Mutating an antibody Fv against a MoaD/ThiS family protein

The starting design is an antibody Fv that sits on a MoaD/ThiS family protein from Haloferacales, mainly through CDR-H3 and the light-chain loops.

Target sequence: MDVDVRCYGEVAAAVGEREVSLALDADATLGDVVAKLGVGERAFSGGLVVMVNGRHAGAEDGLEDGDTVALSQAPMRE

Starting design: VH: QVQLVQSGAEVKKPGASVKVSCRASGYTFTDYYISWVRQAPGQGLEWMGWINPKDGKTDYSQKLQGRVTMTTDTSTNTVYMELRTLQSDDTAVYYCARKKGNGFGGPGNIELDVWGQGTTVTVSS VL: DVVMTQSPLSLPVTLGQPASISCRSSQSSVEPGLRIEVNWFQQGPGQSPRRLIYKDDIRDSGVPDRFSGSGSGTDFTLKISRVEAEDVGVYYCMQGLYLPATFGGGTKVEIK

Predicted structure:
Amino acid sequence: MDVDVRCYGEVAAAVGEREVSLALDADATLGDVVAKLGVGERAFSGGLVVMVNGRHAGAEDGLEDGDTVALSQAPMRE
Amino acid sequence: QVQLVQSGAEVKKPGASVKVSCRASGYTFTDYYISWVRQAPGQGLEWMGWINPKDGKTDYSQKLQGRVTMTTDTSTNTVYMELRTLQSDDTAVYYCARKKGNGFGGPGNIELDVWGQGTTVTVSS
Amino acid sequence: DVVMTQSPLSLPVTLGQPASISCRSSQSSVEPGLRIEVNWFQQGPGQSPRRLIYKDDIRDSGVPDRFSGSGSGTDFTLKISRVEAEDVGVYYCMQGLYLPATFGGGTKVEIK
Repeated sequence: MDVDVRCYGEVAAAVGEREVSLALDADATLGDVVAKLGVGERAFSGGLVVMVNGRHAGAEDGLEDGDTVALSQAPMRE
Repeated sequence: QVQLVQSGAEVKKPGASVKVSCRASGYTFTDYYISWVRQAPGQGLEWMGWINPKDGKTDYSQKLQGRVTMTTDTSTNTVYMELRTLQSDDTAVYYCARKKGNGFGGPGNIELDVWGQGTTVTVSS
Repeated sequence: DVVMTQSPLSLPVTLGQPASISCRSSQSSVEPGLRIEVNWFQQGPGQSPRRLIYKDDIRDSGVPDRFSGSGSGTDFTLKISRVEAEDVGVYYCMQGLYLPATFGGGTKVEIK
């Protein structure tokens, strides 16, 4: 399956790209996406917040062909 | 089968402290953040903060910062919430509720899927 | 803090009729890739809250399909298609993206 990954804020800097297309196995999870981009090993304040097709998601969630994944650091308190 | 079971009701005087326990069962304790939420009589719900049992990290509401301490005991799958310097307006039912971590180093969106039965704390002179 | 404003505060309904509860957040997400998603809770008399809906529109297990949720931007809605006697109680919305997590003021549903 193919998914489109949008990287925001500090995640974009860490990945080095704002948009990445990934070819994945049919049973890949969101955790696999984050690991493949190398951001699962990085410390962000408050961790990552991840959305799939505009919906909050976690590492164990599966993916479908054509999904859009948004990766951002957690919102900062002012 | 998933349960959060809280300690019993408390009656306290102003200036005292209260420590409420929340024992988890039926799931992997360290996978879930525990939030505390309180409800004054006839009032709505107020989020107090969360604790991550995996590493003991906490985040408290600014209103309660300095008066609240949350701790865990992973050997008994129990979370504790201590509220100090009690005043009459701390009279409330105190709930624990869980939220699975998102697997990426944080709570993600707080969603509170399972709640304890509540603990009534009455503060009166 | 993100303020969640519910309306109405009191909702008397005729048994078998629809009910609709509105919730509005004081802001949307400032992060381009994120959005506020709302949870809905039901609290019966003398009971702890029970989650009904999460992520705007996903029903929890065991929640009847007469309950549905929707949301967009800062506006969120819980609907009960046909109110039953067991639906009496107070309903709360909550956002949990920004800390502190914040609840709406509640909507008391009663059978008239």

Residues are numbered sequentially along each chain, not by an antibody scheme. All structures and mutation effects here are inferred from computation, not measured.

In CDR-H3, heavy-chain Phe104 rests in a hydrophobic patch that includes target Leu30, Val34, Leu48 and Val50, while heavy-chain Asn102 hydrogen-bonds to the target backbone. Light-chain Leu34 lies against target Val49 and Met51, and CDR-L3 covers target Pro75. Salt bridges join light-chain Glu37 and Asp57 to target Arg55, and heavy-chain Asp59 to target Arg77. This design is the first baseline, meaning the best so far, on which each new design is built and against which it is judged.

1. What happens with phenylalanine in place of heavy-chain Gly106, threonine in place of heavy-chain Ile110 and phenylalanine in place of light-chain Leu97? Prediction: The combination is expected to improve binding, and it becomes the baseline. Where the glycine only grazes the target, heavy-chain Phe106 lies against target Val49, Ala74 and Pro75. Light-chain Phe97 keeps the leucine's contact with target Pro75 and adds Val49 and His56. Heavy-chain position 110 has no lasting contact either way. The added rings plausibly bury more surface, but no single mutation can be credited.

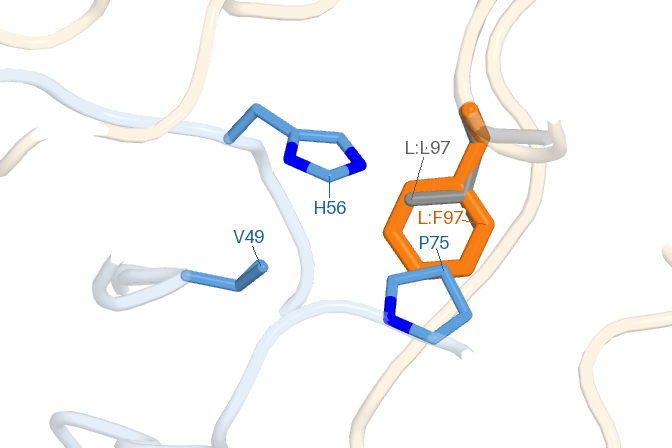
Phenylalanine (orange) in place of light-chain Leu97 (gray), with target Val49, His56 and Pro75 (blue). Each close-up shows one of several predicted models, with close polar atoms joined by dashes; the discussion ignores those that don't recur across predictions.

2. How does proline in place of heavy-chain Gly105 fare? Prediction: It is predicted to be severely damaging. The glycine's backbone hydrogen bond to target Glu41 disappears, and proline merely brushes target Ala59. The Fv shifts, costing heavy-chain Phe104 its backbone bond to target Leu48. Proline's rigid ring probably disturbs the shape of CDR-H3.

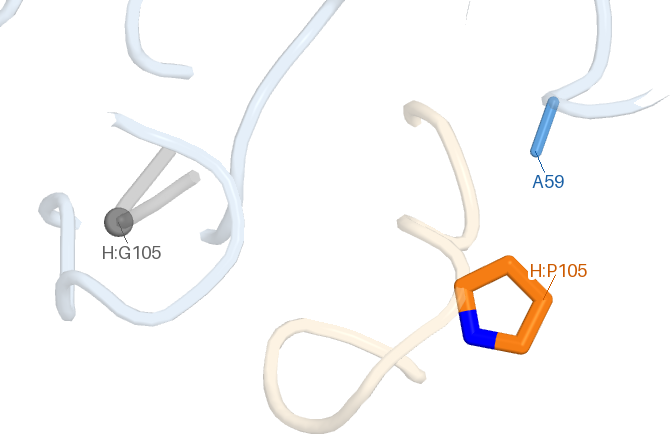
Proline in place of heavy-chain Gly105, with target Ala59 and the baseline overlaid.

3. What about asparagine in place of light-chain Ile58, in CDR-L2? Prediction: Modelled binding is greatly impaired. Either side chain only skims target Arg55. Elsewhere, light-chain Arg35 loses its backbone bond to target His56 and gains contact with target Gly54. These small changes do not explain so large an effect.

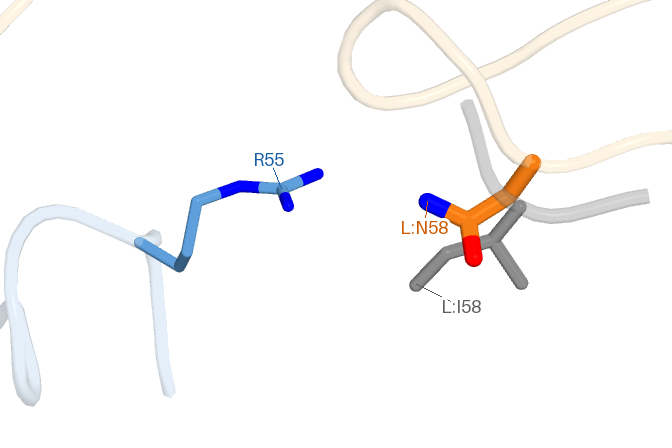
Asparagine in place of light-chain Ile58, with target Arg55.

4. What follows from phenylalanine in place of light-chain Pro32? Prediction: The mutation is expected to be highly damaging. The proline, in CDR-L1, rests against target Tyr8. The new design cannot be placed reliably on the target, so its contacts are unknown; extra bulk or lost loop rigidity may be responsible.

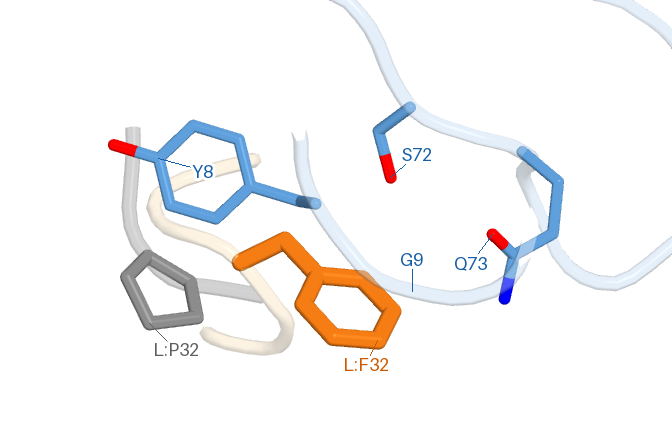
Phenylalanine in place of light-chain Pro32, with target Tyr8, Gly9, Ser72 and Gln73.

5. What does asparagine in place of heavy-chain Gly105 do? Prediction: It is predicted to impair binding. The backbone bond to target Glu41 is again lost, leaving only glancing contact with target Gly46 and Gly47. Together with the proline result, this suggests that the loop relies on glycine's small size or backbone freedom.

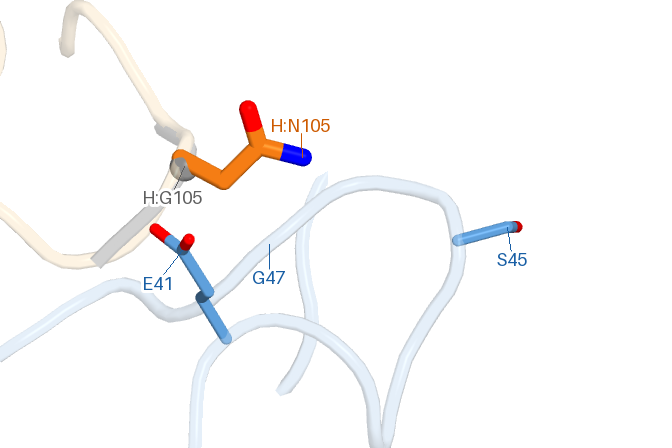
Asparagine in place of heavy-chain Gly105, with target Glu41, Ser45 and Gly47.

6. How does the design respond to threonine in place of heavy-chain Asn102? Prediction: A large loss of binding is expected. Asparagine hydrogen-bonds to the backbone of target Leu48 and pairs, backbone to backbone, with target Ala59. Threonine scarcely reaches target Gly47, and as the Fv moves, heavy-chain Phe104 and Phe106 also lose contacts. The shorter, branched side chain seems unable to hold the loop in place.

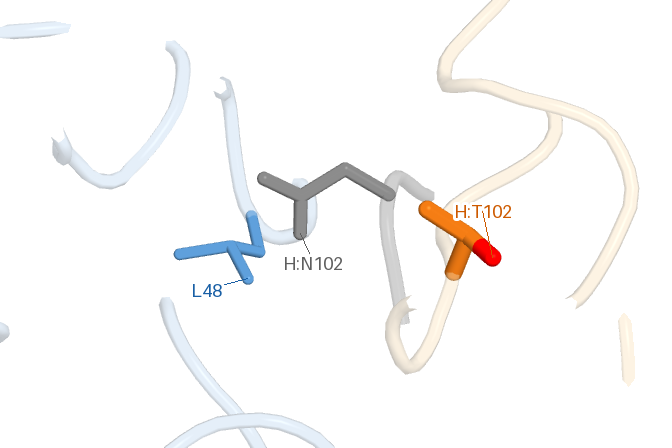
Threonine in place of heavy-chain Asn102, with target Leu48 and the baseline overlaid.

7. What is the effect of alanine in place of light-chain Lys55? Prediction: It is predicted to be damaging. This CDR-L2 lysine bonds through its own backbone to target Arg55, and also to the backbone of target His56. Alanine simply leans on that histidine. The Fv repositions, and heavy-chain Asn102 and Phe104 lose their bonds to the target backbone, suggesting that polar contacts here help seat the whole binder.

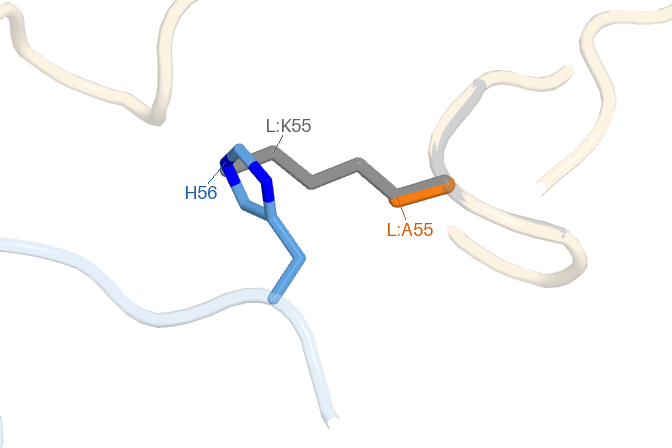
Alanine in place of light-chain Lys55, with target His56 and the baseline overlaid.

8. What comes of isoleucine in place of heavy-chain Phe106? Prediction: Computed binding is sharply impaired. Isoleucine still meets target Val49 and Ala74, but trades Pro75 for Gly47 and Leu48. Light-chain Phe97 also loses target Pro75. Hydrophobicity alone appears insufficient, and a broad, flat ring may suit this surface better than a branched chain.

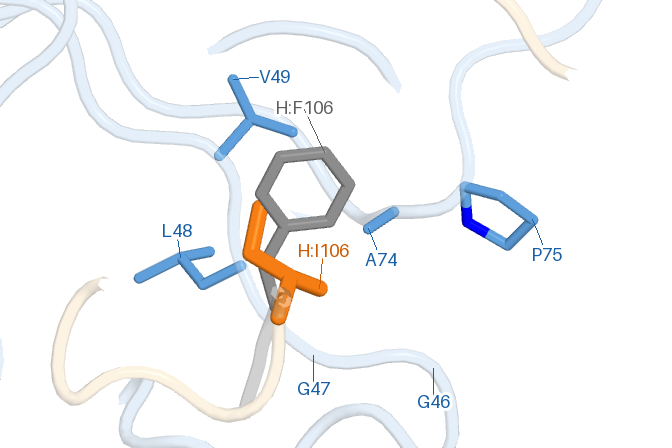
Isoleucine in place of heavy-chain Phe106, with target Gly47, Leu48, Val49, Ala74 and Pro75.

9. How does leucine in place of light-chain Glu37 turn out? Prediction: It is predicted to be very damaging. The CDR-L1 glutamate forms a salt bridge with target Arg55, and lies against target His56 while bonding to its backbone. No dependable arrangement emerges for the new design. The likely cause is that leucine's side chain offers neither charge nor hydrogen bonding.

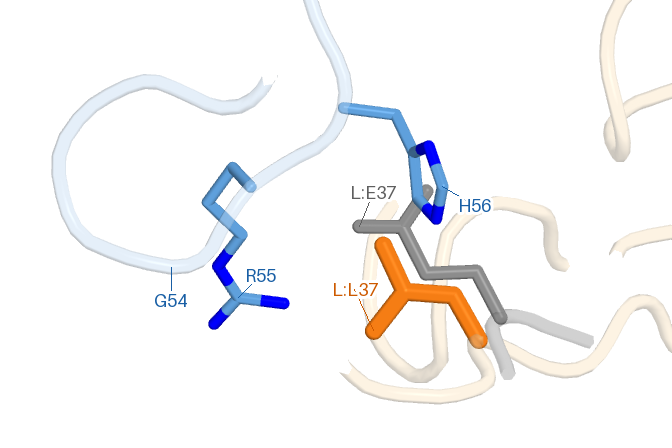
Leucine in place of light-chain Glu37, with target Gly54, Arg55 and His56.

10. What happens with valine in place of heavy-chain Phe104, glutamine in place of light-chain Gly33 and asparagine in place of light-chain Asp57? Prediction: Together they are expected to impair binding severely. The Fv shifts, and valine sits by target Glu41, Arg42 and Ala43, away from the phenylalanine's hydrophobic patch. Glutamine reaches target Arg6, whereas the glycine hardly meets the target, and asparagine gives up the salt bridge to target Arg55. The lost packing and charge are both plausible causes, but their effects cannot be separated.

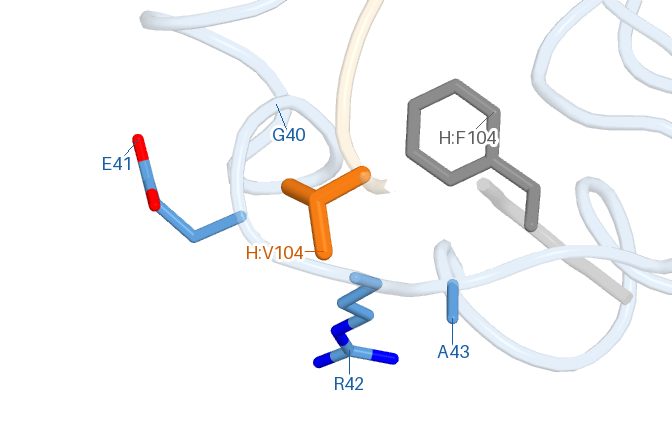
Valine in place of heavy-chain Phe104, with target Glu41, Arg42 and Ala43 and the baseline overlaid.

11. What about tyrosine in place of heavy-chain Phe106, proline in place of light-chain Arg35 and leucine in place of light-chain Phe97? Prediction: This set is predicted to be strongly damaging. Tyrosine preserves the old ring's contacts. Proline removes a positive charge near target Arg55, but loses the backbone bond to target His56 and most contact with Met51. Leucine retains only target Pro75, and light-chain Glu37 also lets go of target His56. Uncovering that histidine may explain the result, though no mutation is isolated.

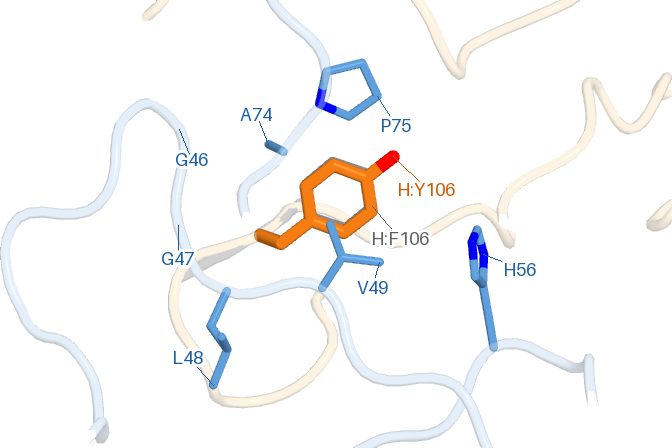
Tyrosine in place of heavy-chain Phe106, with target Val49, His56, Ala74 and Pro75.

12. How does a design fare with leucine in place of both heavy-chain Phe104 and Gly105, and phenylalanine in place of light-chain Tyr98? Prediction: Expected binding falls steeply. In the baseline, these residues engage the target's hydrophobic patch, Glu41 and Pro75, respectively. The new complex is too uncertain to interpret. Earlier results make the loss of glycine a suspect, but the other mutations may contribute.

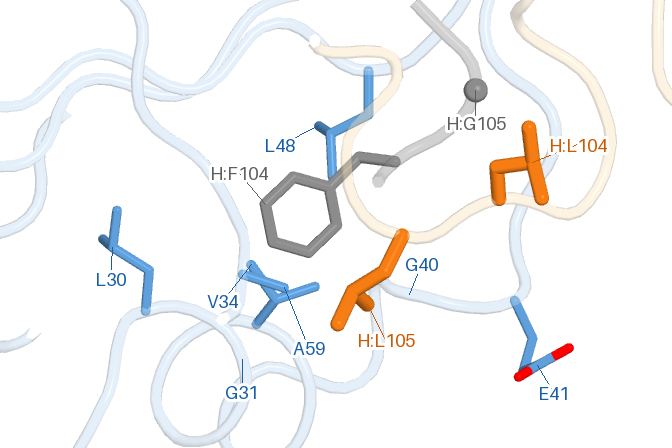
Leucine in place of heavy-chain Phe104 and Gly105, with target Leu30, Val34, Glu41 and Leu48.

13. What does glutamine in place of light-chain Lys55 do? Prediction: It is predicted to be tolerated, with about the same result as the baseline, which keeps lysine. Glutamine reproduces the hydrogen bonds to target Arg55 and His56. Set beside alanine, this suggests that reach and hydrogen bonding matter more here than positive charge.

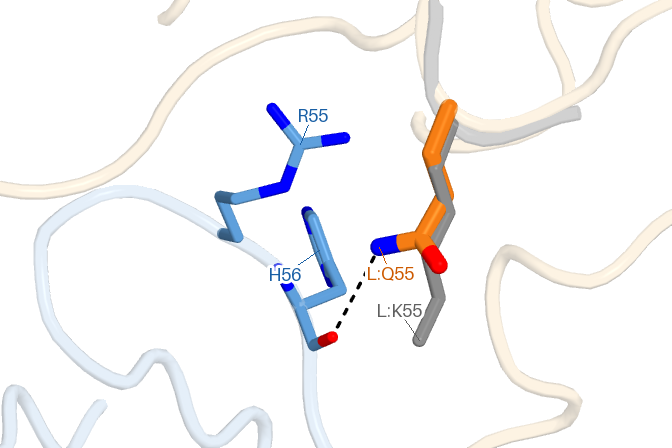
Glutamine in place of light-chain Lys55, with target Arg55 and His56.

14. What follows from tryptophan in place of heavy-chain Phe106? Prediction: The mutation is predicted to be advantageous and enters the baseline. Phenylalanine touches target Val49, Ala74 and Pro75, whereas tryptophan here touches target Gly47, Val49 and His56. Its larger ring system may span this surface better, consistent with the preference for an aromatic residue over isoleucine.

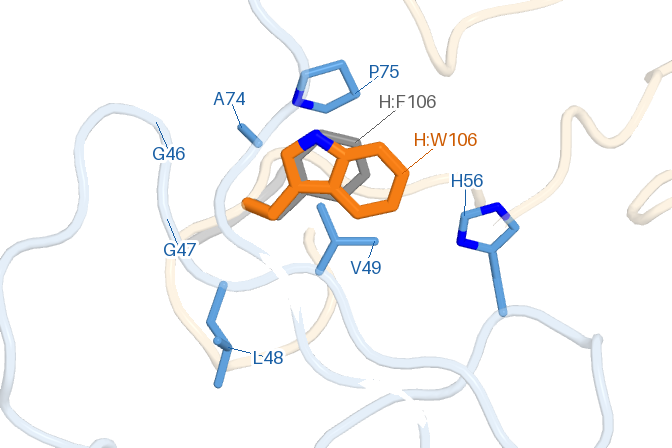
Tryptophan in place of heavy-chain Phe106, with target Gly47, Val49, His56, Ala74 and Pro75.

15. What is the effect of aspartate in place of heavy-chain Asn52, in CDR-H2? Prediction: Modelled binding improves, and this design becomes the baseline. Neither residue makes sustained contact with the target, so contacts do not explain the gain. A longer-range effect of the negative charge is one possibility.

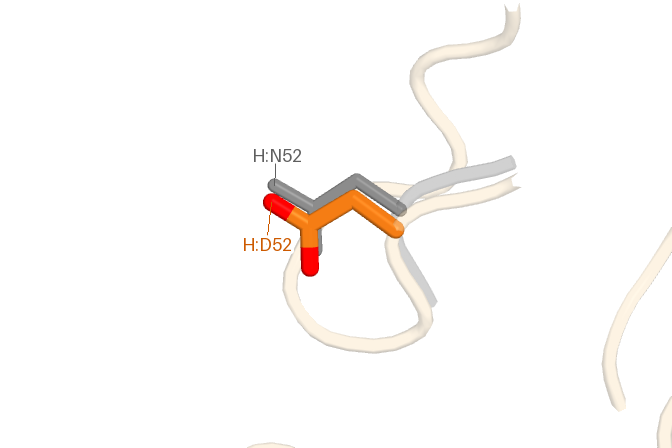
Aspartate in place of heavy-chain Asn52, with no target residue near enough to draw.

The best design overall carries heavy-chain Asp52, Trp106 and Thr110 and light-chain Phe97. It is predicted to bind far better than the starting design, with a confidently modelled interface.

Final design: VH: QVQLVQSGAEVKKPGASVKVSCRASGYTFTDYYISWVRQAPGQGLEWMGWIDPKDGKTDYSQKLQGRVTMTTDTSTNTVYMELRTLQSDDTAVYYCARKKGNGFGWPGNTELDVWGQGTTVTVSS VL: DVVMTQSPLSLPVTLGQPASISCRSSQSSVEPGLRIEVNWFQQGPGQSPRRLIYKDDIRDSGVPDRFSGSGSGTDFTLKISRVEAEDVGVYYCMQGFYLPATFGGGTKVEIK

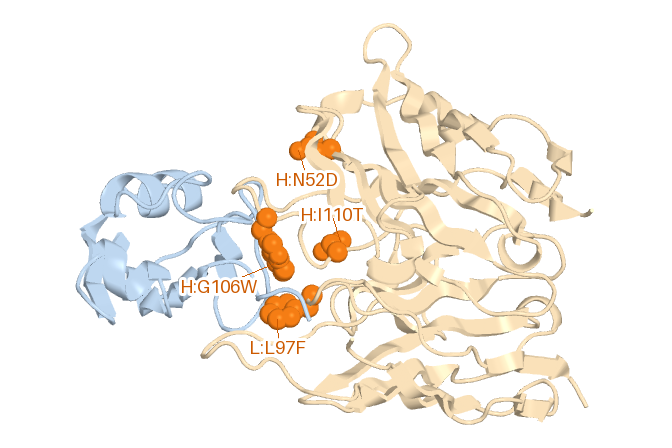
The final complex, with the target pale blue, the binder pale orange and side chains that differ from the start as orange spheres.

For this target, the predictions favor a CDR-H3 that combines backbone hydrogen bonds with aromatic packing. Heavy-chain Asn102 holds the backbone of target Leu48 and Ala59, and heavy-chain Phe104 fills the hydrophobic patch, although it is never mutated alone. Glycine is preferred at heavy-chain position 105 and tryptophan at 106, where it covers target Val49, His56, Ala74 and Pro75 in the final model. Heavy-chain Asp52 is favored without a steady contact.

Around target Arg55 and His56, the favored design offers acidic light-chain Glu37 and Asp57, aromatic light-chain Phe97, and a long hydrogen-bonding side chain at light-chain position 55, where lysine or glutamine serves. Support for Asp57 and Phe97 rests on contacts and combined mutations only. The predictions argue against proline or asparagine at heavy-chain 105, threonine at 102 and isoleucine at 106. On the light chain, they disfavor leucine at 37, alanine at 55, phenylalanine in place of Pro32 and asparagine in place of Ile58.